Mutating a nanobody against an actinomycete N-acetyltransferase domain

Our target is an N-acetyltransferase domain-containing protein from Actinomycetes, possibly just one domain of it: MHRQGHRFRCVAAVVDMATHALGLHRIQAATLVHNAASQTVLKRSGFERIGVAPSYLQIAGEWQDHVLFQRILF

Our starting binder is a nanobody of 121 residues: QVQLVESGGGSVQAGGSLRLSCAASGVILGELRLGWFRQAPGKQREFVAAIWWSSGTTYYADSVKGRFTITRDNAKNTMYLQMDSLKPEDTAVYYCNADIPVGDIPIRLYWGQGTQVTVSS

The two are predicted to dock like this:
Amino acid sequence: MHRQGHRFRCVAAVVDMATHALGLHRIQAATLVHNAASQTVLKRSGFERIGVAPSYLQIAGEWQDHVLFQRILF
Amino acid sequence: QVQLVESGGGSVQAGGSLRLSCAASGVILGELRLGWFRQAPGKQREFVAAIWWSSGTTYYADSVKGRFTITRDNAKNTMYLQMDSLKPEDTAVYYCNADIPVGDIPIRLYWGQGTQVTVSS
């Protein structure tokens, strides 16, 4: 099974739960700027890119830039 | 309606302690990860600590390890952040959050309104 396909289905399940079980209007996510696979999963899952957060989180001793995404559910 | 409500913020002198609470209502927490983030004036919101609700497994930012302790009380649907040995750089608005991670992608579902912590030197 393709690893991106698995994550896509998991994100789709979370979106469905957030929309239908929880009734949320908006959800968000962030991922590293160089992590193209995660960005692709989010884009295919209907998230829209809303910006870049420079030096957003410290990972392995280095402050890392993140791409911020959101999904408006209804 | 789901709500996360933070409380327990305040002003303390450096070296002091505070305990923050995040009370959840309208949501079953069992499959969620709850966390604390903070935002100082002019800075971006940063991760502080998180706890998996079901397992109790915890994670901490390096800047707070050994000083802060996150716990949860299942019966009260409440997460806590015990903050010891506070420093002026801990001054911020503290937010609780609930998310579901998918691999390395946290899907953030809920945010509280925040509680102010001020640490004077």

Numbering runs sequentially along each chain, with no antibody scheme. Every structure and outcome here comes from a structural model, so take them as plausible predictions that no experiment has checked.

Now to the site. The target offers a largely hydrophobic surface, including helical residues C10, V11, V14 and L42 and loop residue L24, along with a strand running through I27, Q28 and A30. The nanobody meets it mainly with CDR3, its third antigen-binding loop, helped by a few framework residues. Each round mutates the running best and is judged against it.

1. We begin with two CDR3 mutations, I105Y and R108Y. Binder I105 rests against target S38, V41 and L42, while binder R108 lies along target Q28, their backbones hydrogen-bonded. The predicted call is that the pair reduces binding. The model cannot place this variant reliably, so we have no new contacts to inspect and cannot tell which tyrosine is responsible. We keep the starting design.

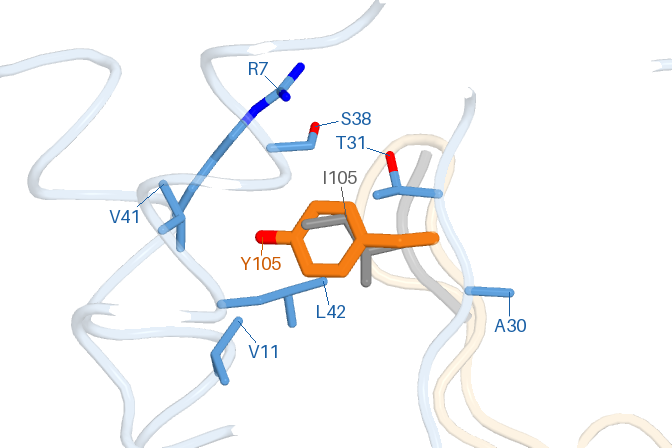
I105Y near target S38, V41 and L42, with the old side chain in gray, the new one in orange and target residues in blue. Here and below, any dashes link polar atoms that lie close in one sampled model; only those that persist from model to model count as bonds in the text.

2. Next comes R108T alone, replacing that same arginine alongside target Q28. In this variant, the predicted interaction with the target is strengthened. Binder T108 keeps the backbone hydrogen bond but gives up the packing, and binder P106 now touches target A30 and bonds to its backbone. Some contacts go, including the hydrogen bond from binder W111 to target Q28. Threonine is beta-branched and favors an extended chain, which may help CDR3 pair with the target strand. R108T joins the running best.

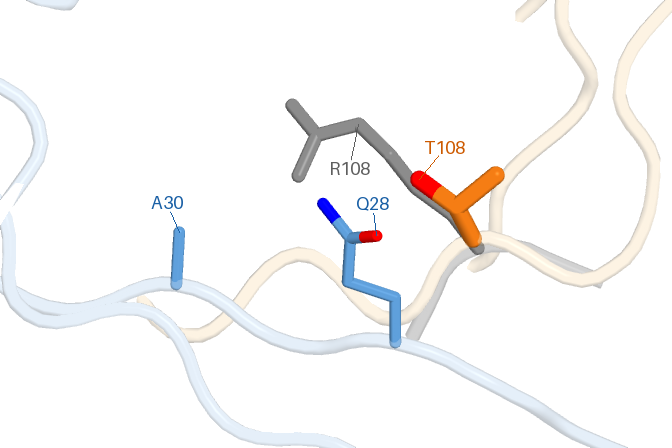
R108T beside target Q28 and A30.

3. P106W changes the proline we have just seen against target A30. For this variant, the interface is predicted to bind about the same. The tryptophan keeps the backbone bond to A30 and leans on target L57, while binder D104 gains a backbone hydrogen bond to target T31. Perhaps the backbone does most of the work at position 106, leaving little for a larger side chain to add. Proline stays.

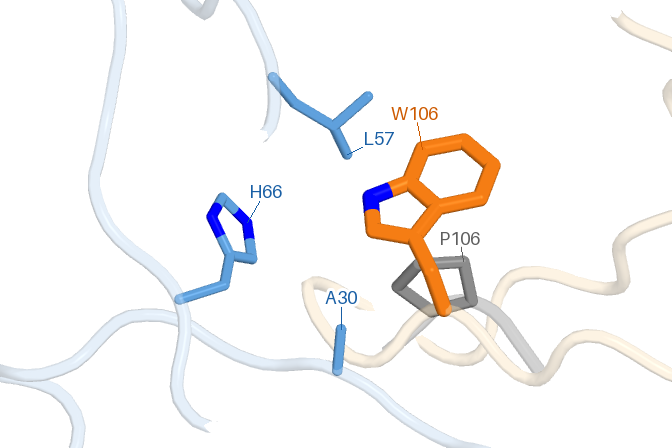
P106W with target A30, L57 and H66.

4. Now take V102P, where the binder's valine nestles against R7, C10 and V11 on a target helix. For predicted binding, V102P is very harmful. No dependable arrangement of the complex emerges. Proline restricts the backbone, so it may bend the loop away from a surface that valine fits well. We keep valine.

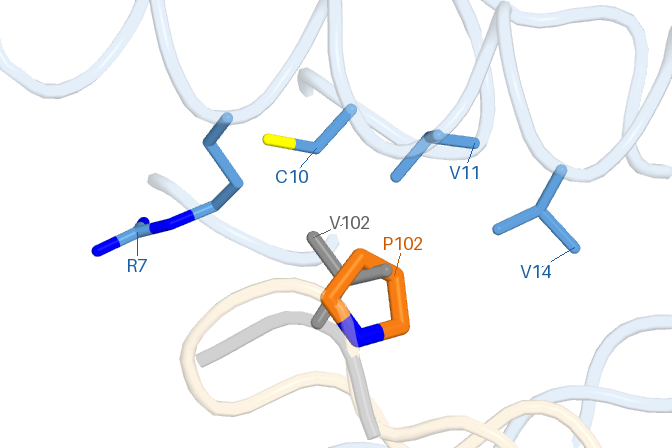
V102P facing target R7, C10, V11 and V14.

5. We turn to L109H. The binder's leucine makes a hydrophobic contact with target L24. The prediction is that histidine sharply reduces binding. The model no longer settles on where the nanobody sits. A reasonable inference is that a flat, polar ring is a poor substitute for leucine on this greasy patch. The mutation is dropped.

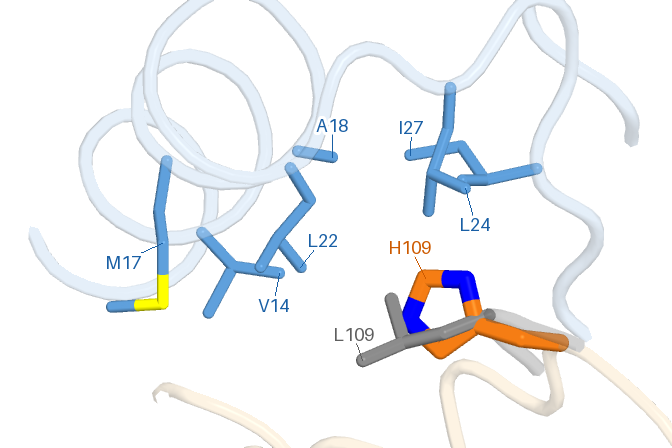
L109H among target V14, M17, L22, L24 and I27.

6. This round combines I100L with T108P. Binder I100 touches target V14, and binder T108 makes the backbone bond to target Q28. In this variant, the modelled interaction is greatly weakened, and the binding geometry is uncertain. Proline lacks the amide hydrogen used in strand pairing, which makes it a natural suspect, but we cannot separate its effect from that of I100L. Neither goes forward.

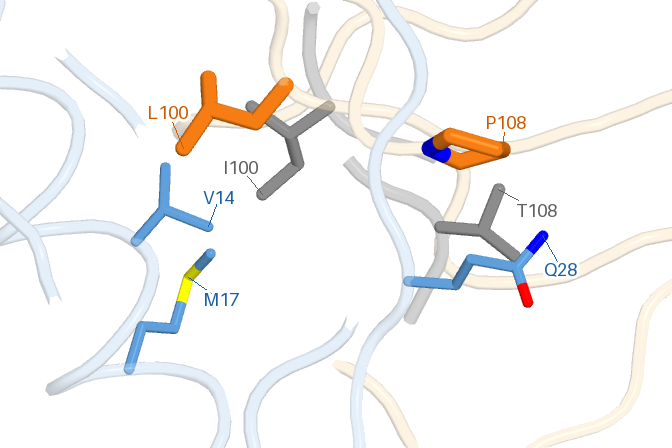
I100L and T108P with target V14, M17 and Q28.

7. With L109E we return to the leucine that contacts target L24. For this variant, the interface is expected to bind far worse. There is no trustworthy placement from which to read contacts. Burying a carboxylate among hydrophobic side chains is costly, and together with histidine, this suggests that position 109 needs to be nonpolar. Leucine remains.

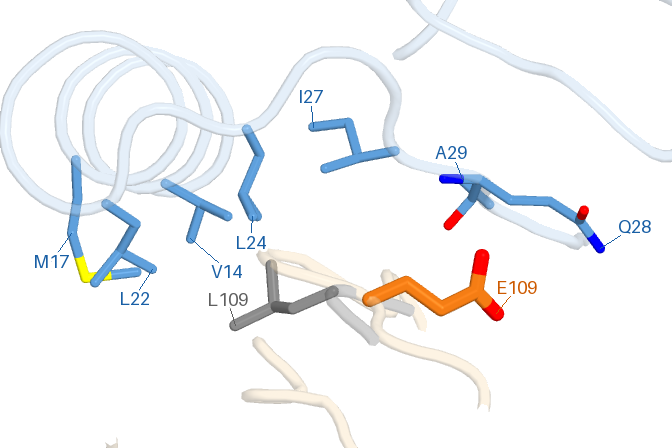
L109E, laid onto the earlier design's pose, near target V14, M17, L22, L24 and I27.

8. Here we pair E31G with I105M. Binder E31, in CDR1, has no lasting contact with the target, while binder I105 now touches target S38 and L42. For predicted binding, the pair is beneficial. G31 is likewise without a partner, but M105 keeps those contacts and also reaches target R7 and V41. The longer, flexible methionine may fit this surface better, although the glycine could contribute indirectly. Both enter the running best.

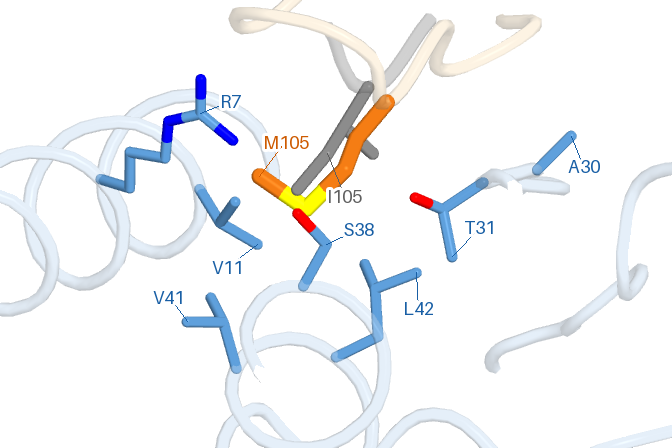
I105M among target R7, S38, V41 and L42.

9. Let us look at Y110L, at a binder tyrosine that lies against target L24. The predicted call is that it enhances binding. The new leucine only grazes L24, and binder V2 now contacts that target residue. Removing the ring may make room for the nanobody's N-terminus, so the gain need not come from the leucine's own contact. We carry Y110L forward.

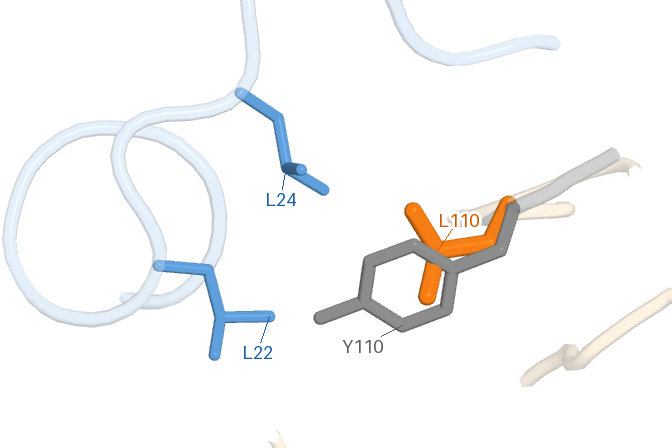
Y110L beside target L22 and L24.

10. Next are T108Y and L109E together, replacing the threonine bonded to target Q28 and the leucine touching target L24. In this variant, the computed interaction is severely weakened. The model finds no convincing way to seat the binder. L109E did much the same alone and could account for this, so we learn little about the tyrosine. Both are set aside.

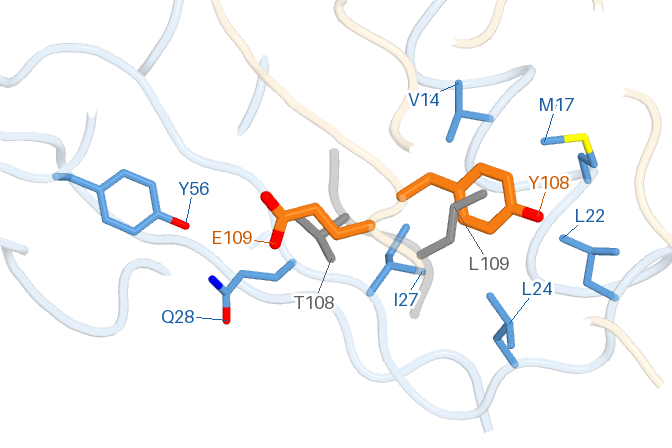
L109E and T108Y with target L24, I27, Q28 and Y56.

11. G30S takes us to CDR1, to a glycine that makes no consistent contact with the target. For this variant, the interface is predicted to bind much as before. The serine finds no partner either, which probably explains why it matters so little. The running best is unchanged.

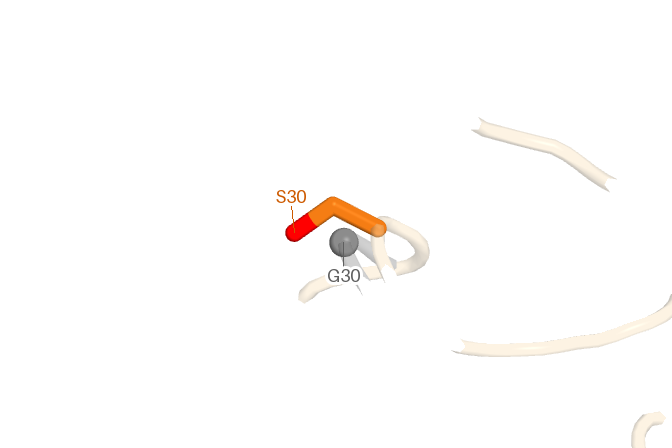
G30S on the binder, with no target residue close enough to draw.

12. Back in CDR3, P101F replaces a proline that has no regular partner on the target. For binding, the mutation is predicted to be beneficial. Yet the phenylalanine makes no persistent contact, binder D104 loses its hydrogen bond to target S38, and binder M105 lets go of target R7 and V41. The contacts do not explain this gain, though releasing proline's backbone constraint is one possibility. P101F joins the running best.

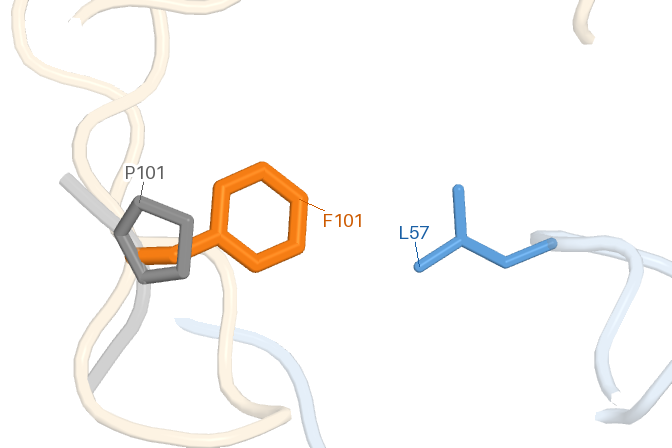
P101F with target L57.

13. Consider I107M, where the binder's isoleucine sits against target V14 and I27. The prediction is that it does essentially nothing to binding. Methionine keeps V14, loses I27, and reaches V11, A29 and F47, all on the target. This pocket seems to accept either hydrophobic shape, and a longer reach brings no evident advantage. We stay with isoleucine.

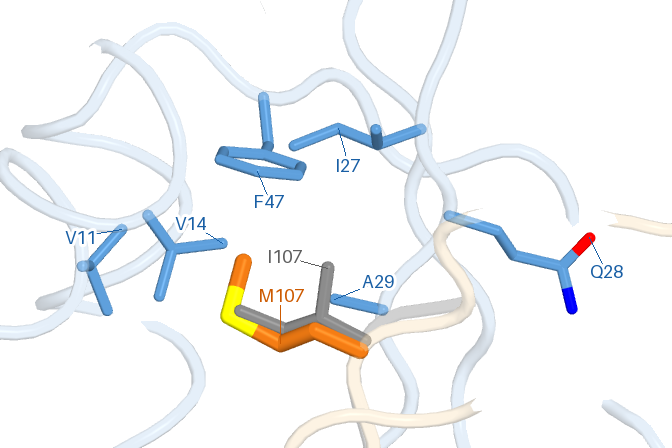
I107M among target V11, V14, I27, A29 and F47.

14. Now M105T comes with T108Y. In the running best, M105 touches target T31, S38 and L42, and binder T108 bonds to the backbone of target Q28. In this variant, the predicted interaction is greatly weakened. T105 retains only L42. Y108 keeps the backbone bond, spreads over target Q28, A29, A30 and Y56, and hydrogen-bonds to Y56. Lost packing at 105 may outweigh those additions, or the tyrosine may carry its own cost. We keep neither.

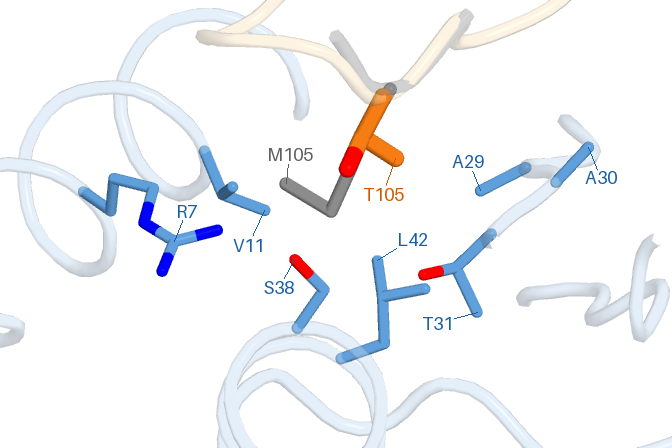
M105T near target T31, S38 and L42.

15. At the same positions we try M105I and T108G, again starting from methionine against target T31, S38 and L42 and threonine paired with target Q28. For this variant, the modelled interface binds far worse. I105 holds S38 and L42 but loses T31, and G108 preserves the backbone bond. These modest contact changes do not tell us which mutation causes so large a drop. Both are discarded.

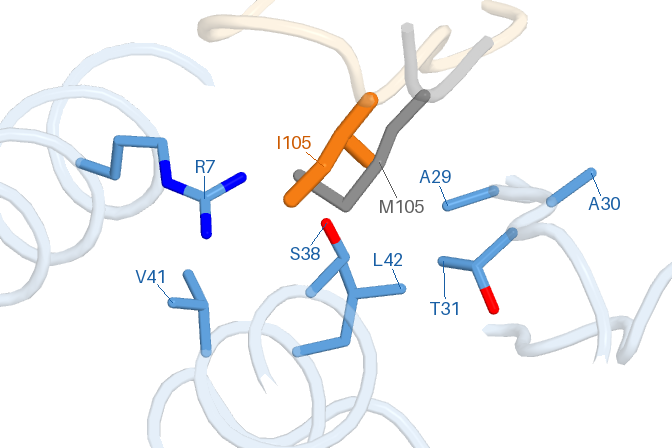
M105I near target T31, S38, V41 and L42.

16. Then comes T108G by itself, removing the side chain from the residue paired with target Q28. For predicted binding, it is very harmful, enough to account for the previous round. The backbone bond survives, while binder F37 loses contact with target Y56. Glycine probably leaves this segment too flexible, whereas threonine encourages a strand shape. Threonine stays.

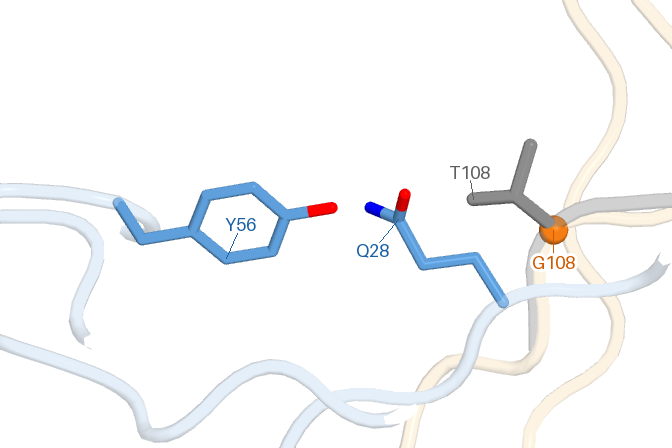
T108G beside target Q28 and Y56.

17. We look next at I107R, changing the isoleucine that meets target V14 and I27. The predicted call is that it greatly reduces binding. The nanobody's position on the target becomes unresolved. Since methionine is tolerated here, the likely trouble is arginine's charge, and perhaps its greater length, in a hydrophobic pocket. We retain isoleucine.

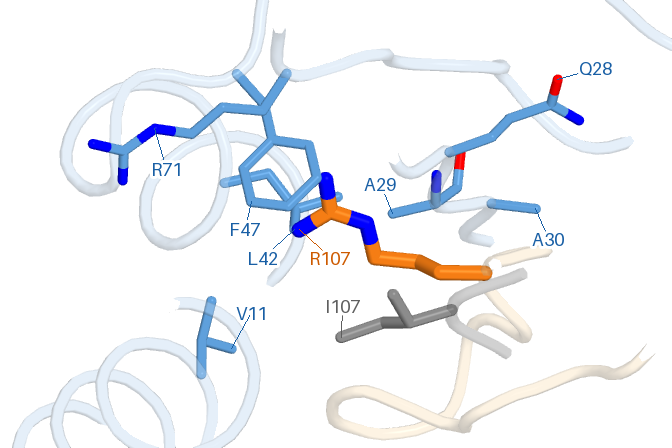
I107R, laid onto the earlier design's pose, near target V11, A29, L42, F47 and R71.

18. D104L replaces the binder aspartate that forms a salt bridge with target R7. In this variant, the predicted interaction is roughly preserved. Leucine makes no stable contact, and binder M105 loses touch with target S38. The salt bridge apparently adds little, perhaps because water competes for both charges. Aspartate stays in the running best.

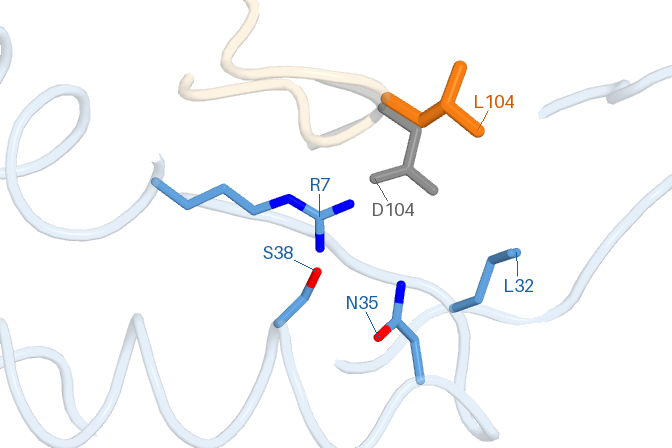
D104L with target R7, L32, N35 and S38.

The best design overall is the one from round 12, which carries E31G, P101F, I105M, R108T and Y110L and is predicted to bind far better than the start.

Here is its sequence: QVQLVESGGGSVQAGGSLRLSCAASGVILGGLRLGWFRQAPGKQREFVAAIWWSSGTTYYADSVKGRFTITRDNAKNTMYLQMDSLKPEDTAVYYCNADIFVGDMPITLLWGQGTQVTVSS

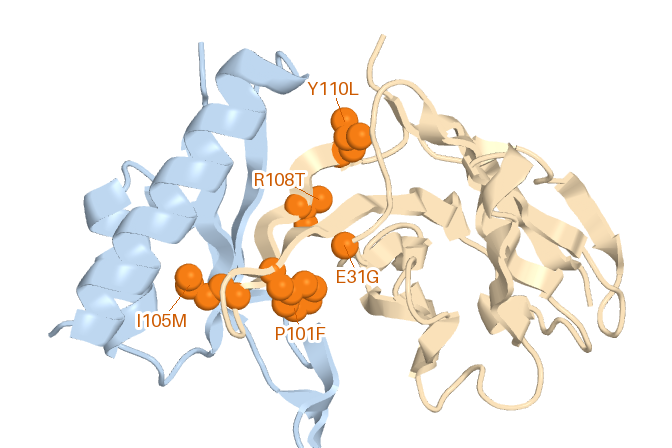
The whole final complex, with the target in pale blue, the binder in pale orange and the side chains that differ from the start as orange spheres.

So what does this target want from a binder? The predictions favor a CDR3 that pairs with the target strand, backbone to backbone, through binder 106 at target A30 and binder 108 at target Q28. Position 106 accepts proline or tryptophan, while threonine fares best of the residues tried at 108.

Around that pairing, they favor hydrophobic side chains: binder V102 against target C10 and V11, isoleucine or methionine at binder 107 against target V14, and binder L109 against target L24. Methionine at binder 105 appears to suit target T31, S38 and L42, although its benefit is never separated from E31G. Binder I100 adds contact with target V14, and framework residues F37, Q44 and F47 meet target Y56, P54 and W63, respectively. Phenylalanine at binder 101 and leucine at 110 are preferred despite little direct contact, and the salt bridge from 104 looks dispensable.

On the binder, the predictions argue against charge at 107, polar or charged residues at 109, proline at 102, and glycine or, less certainly, proline at 108. They also suggest caution about adding contacts for their own sake, since a side chain that touches more of this target does not necessarily improve predicted binding.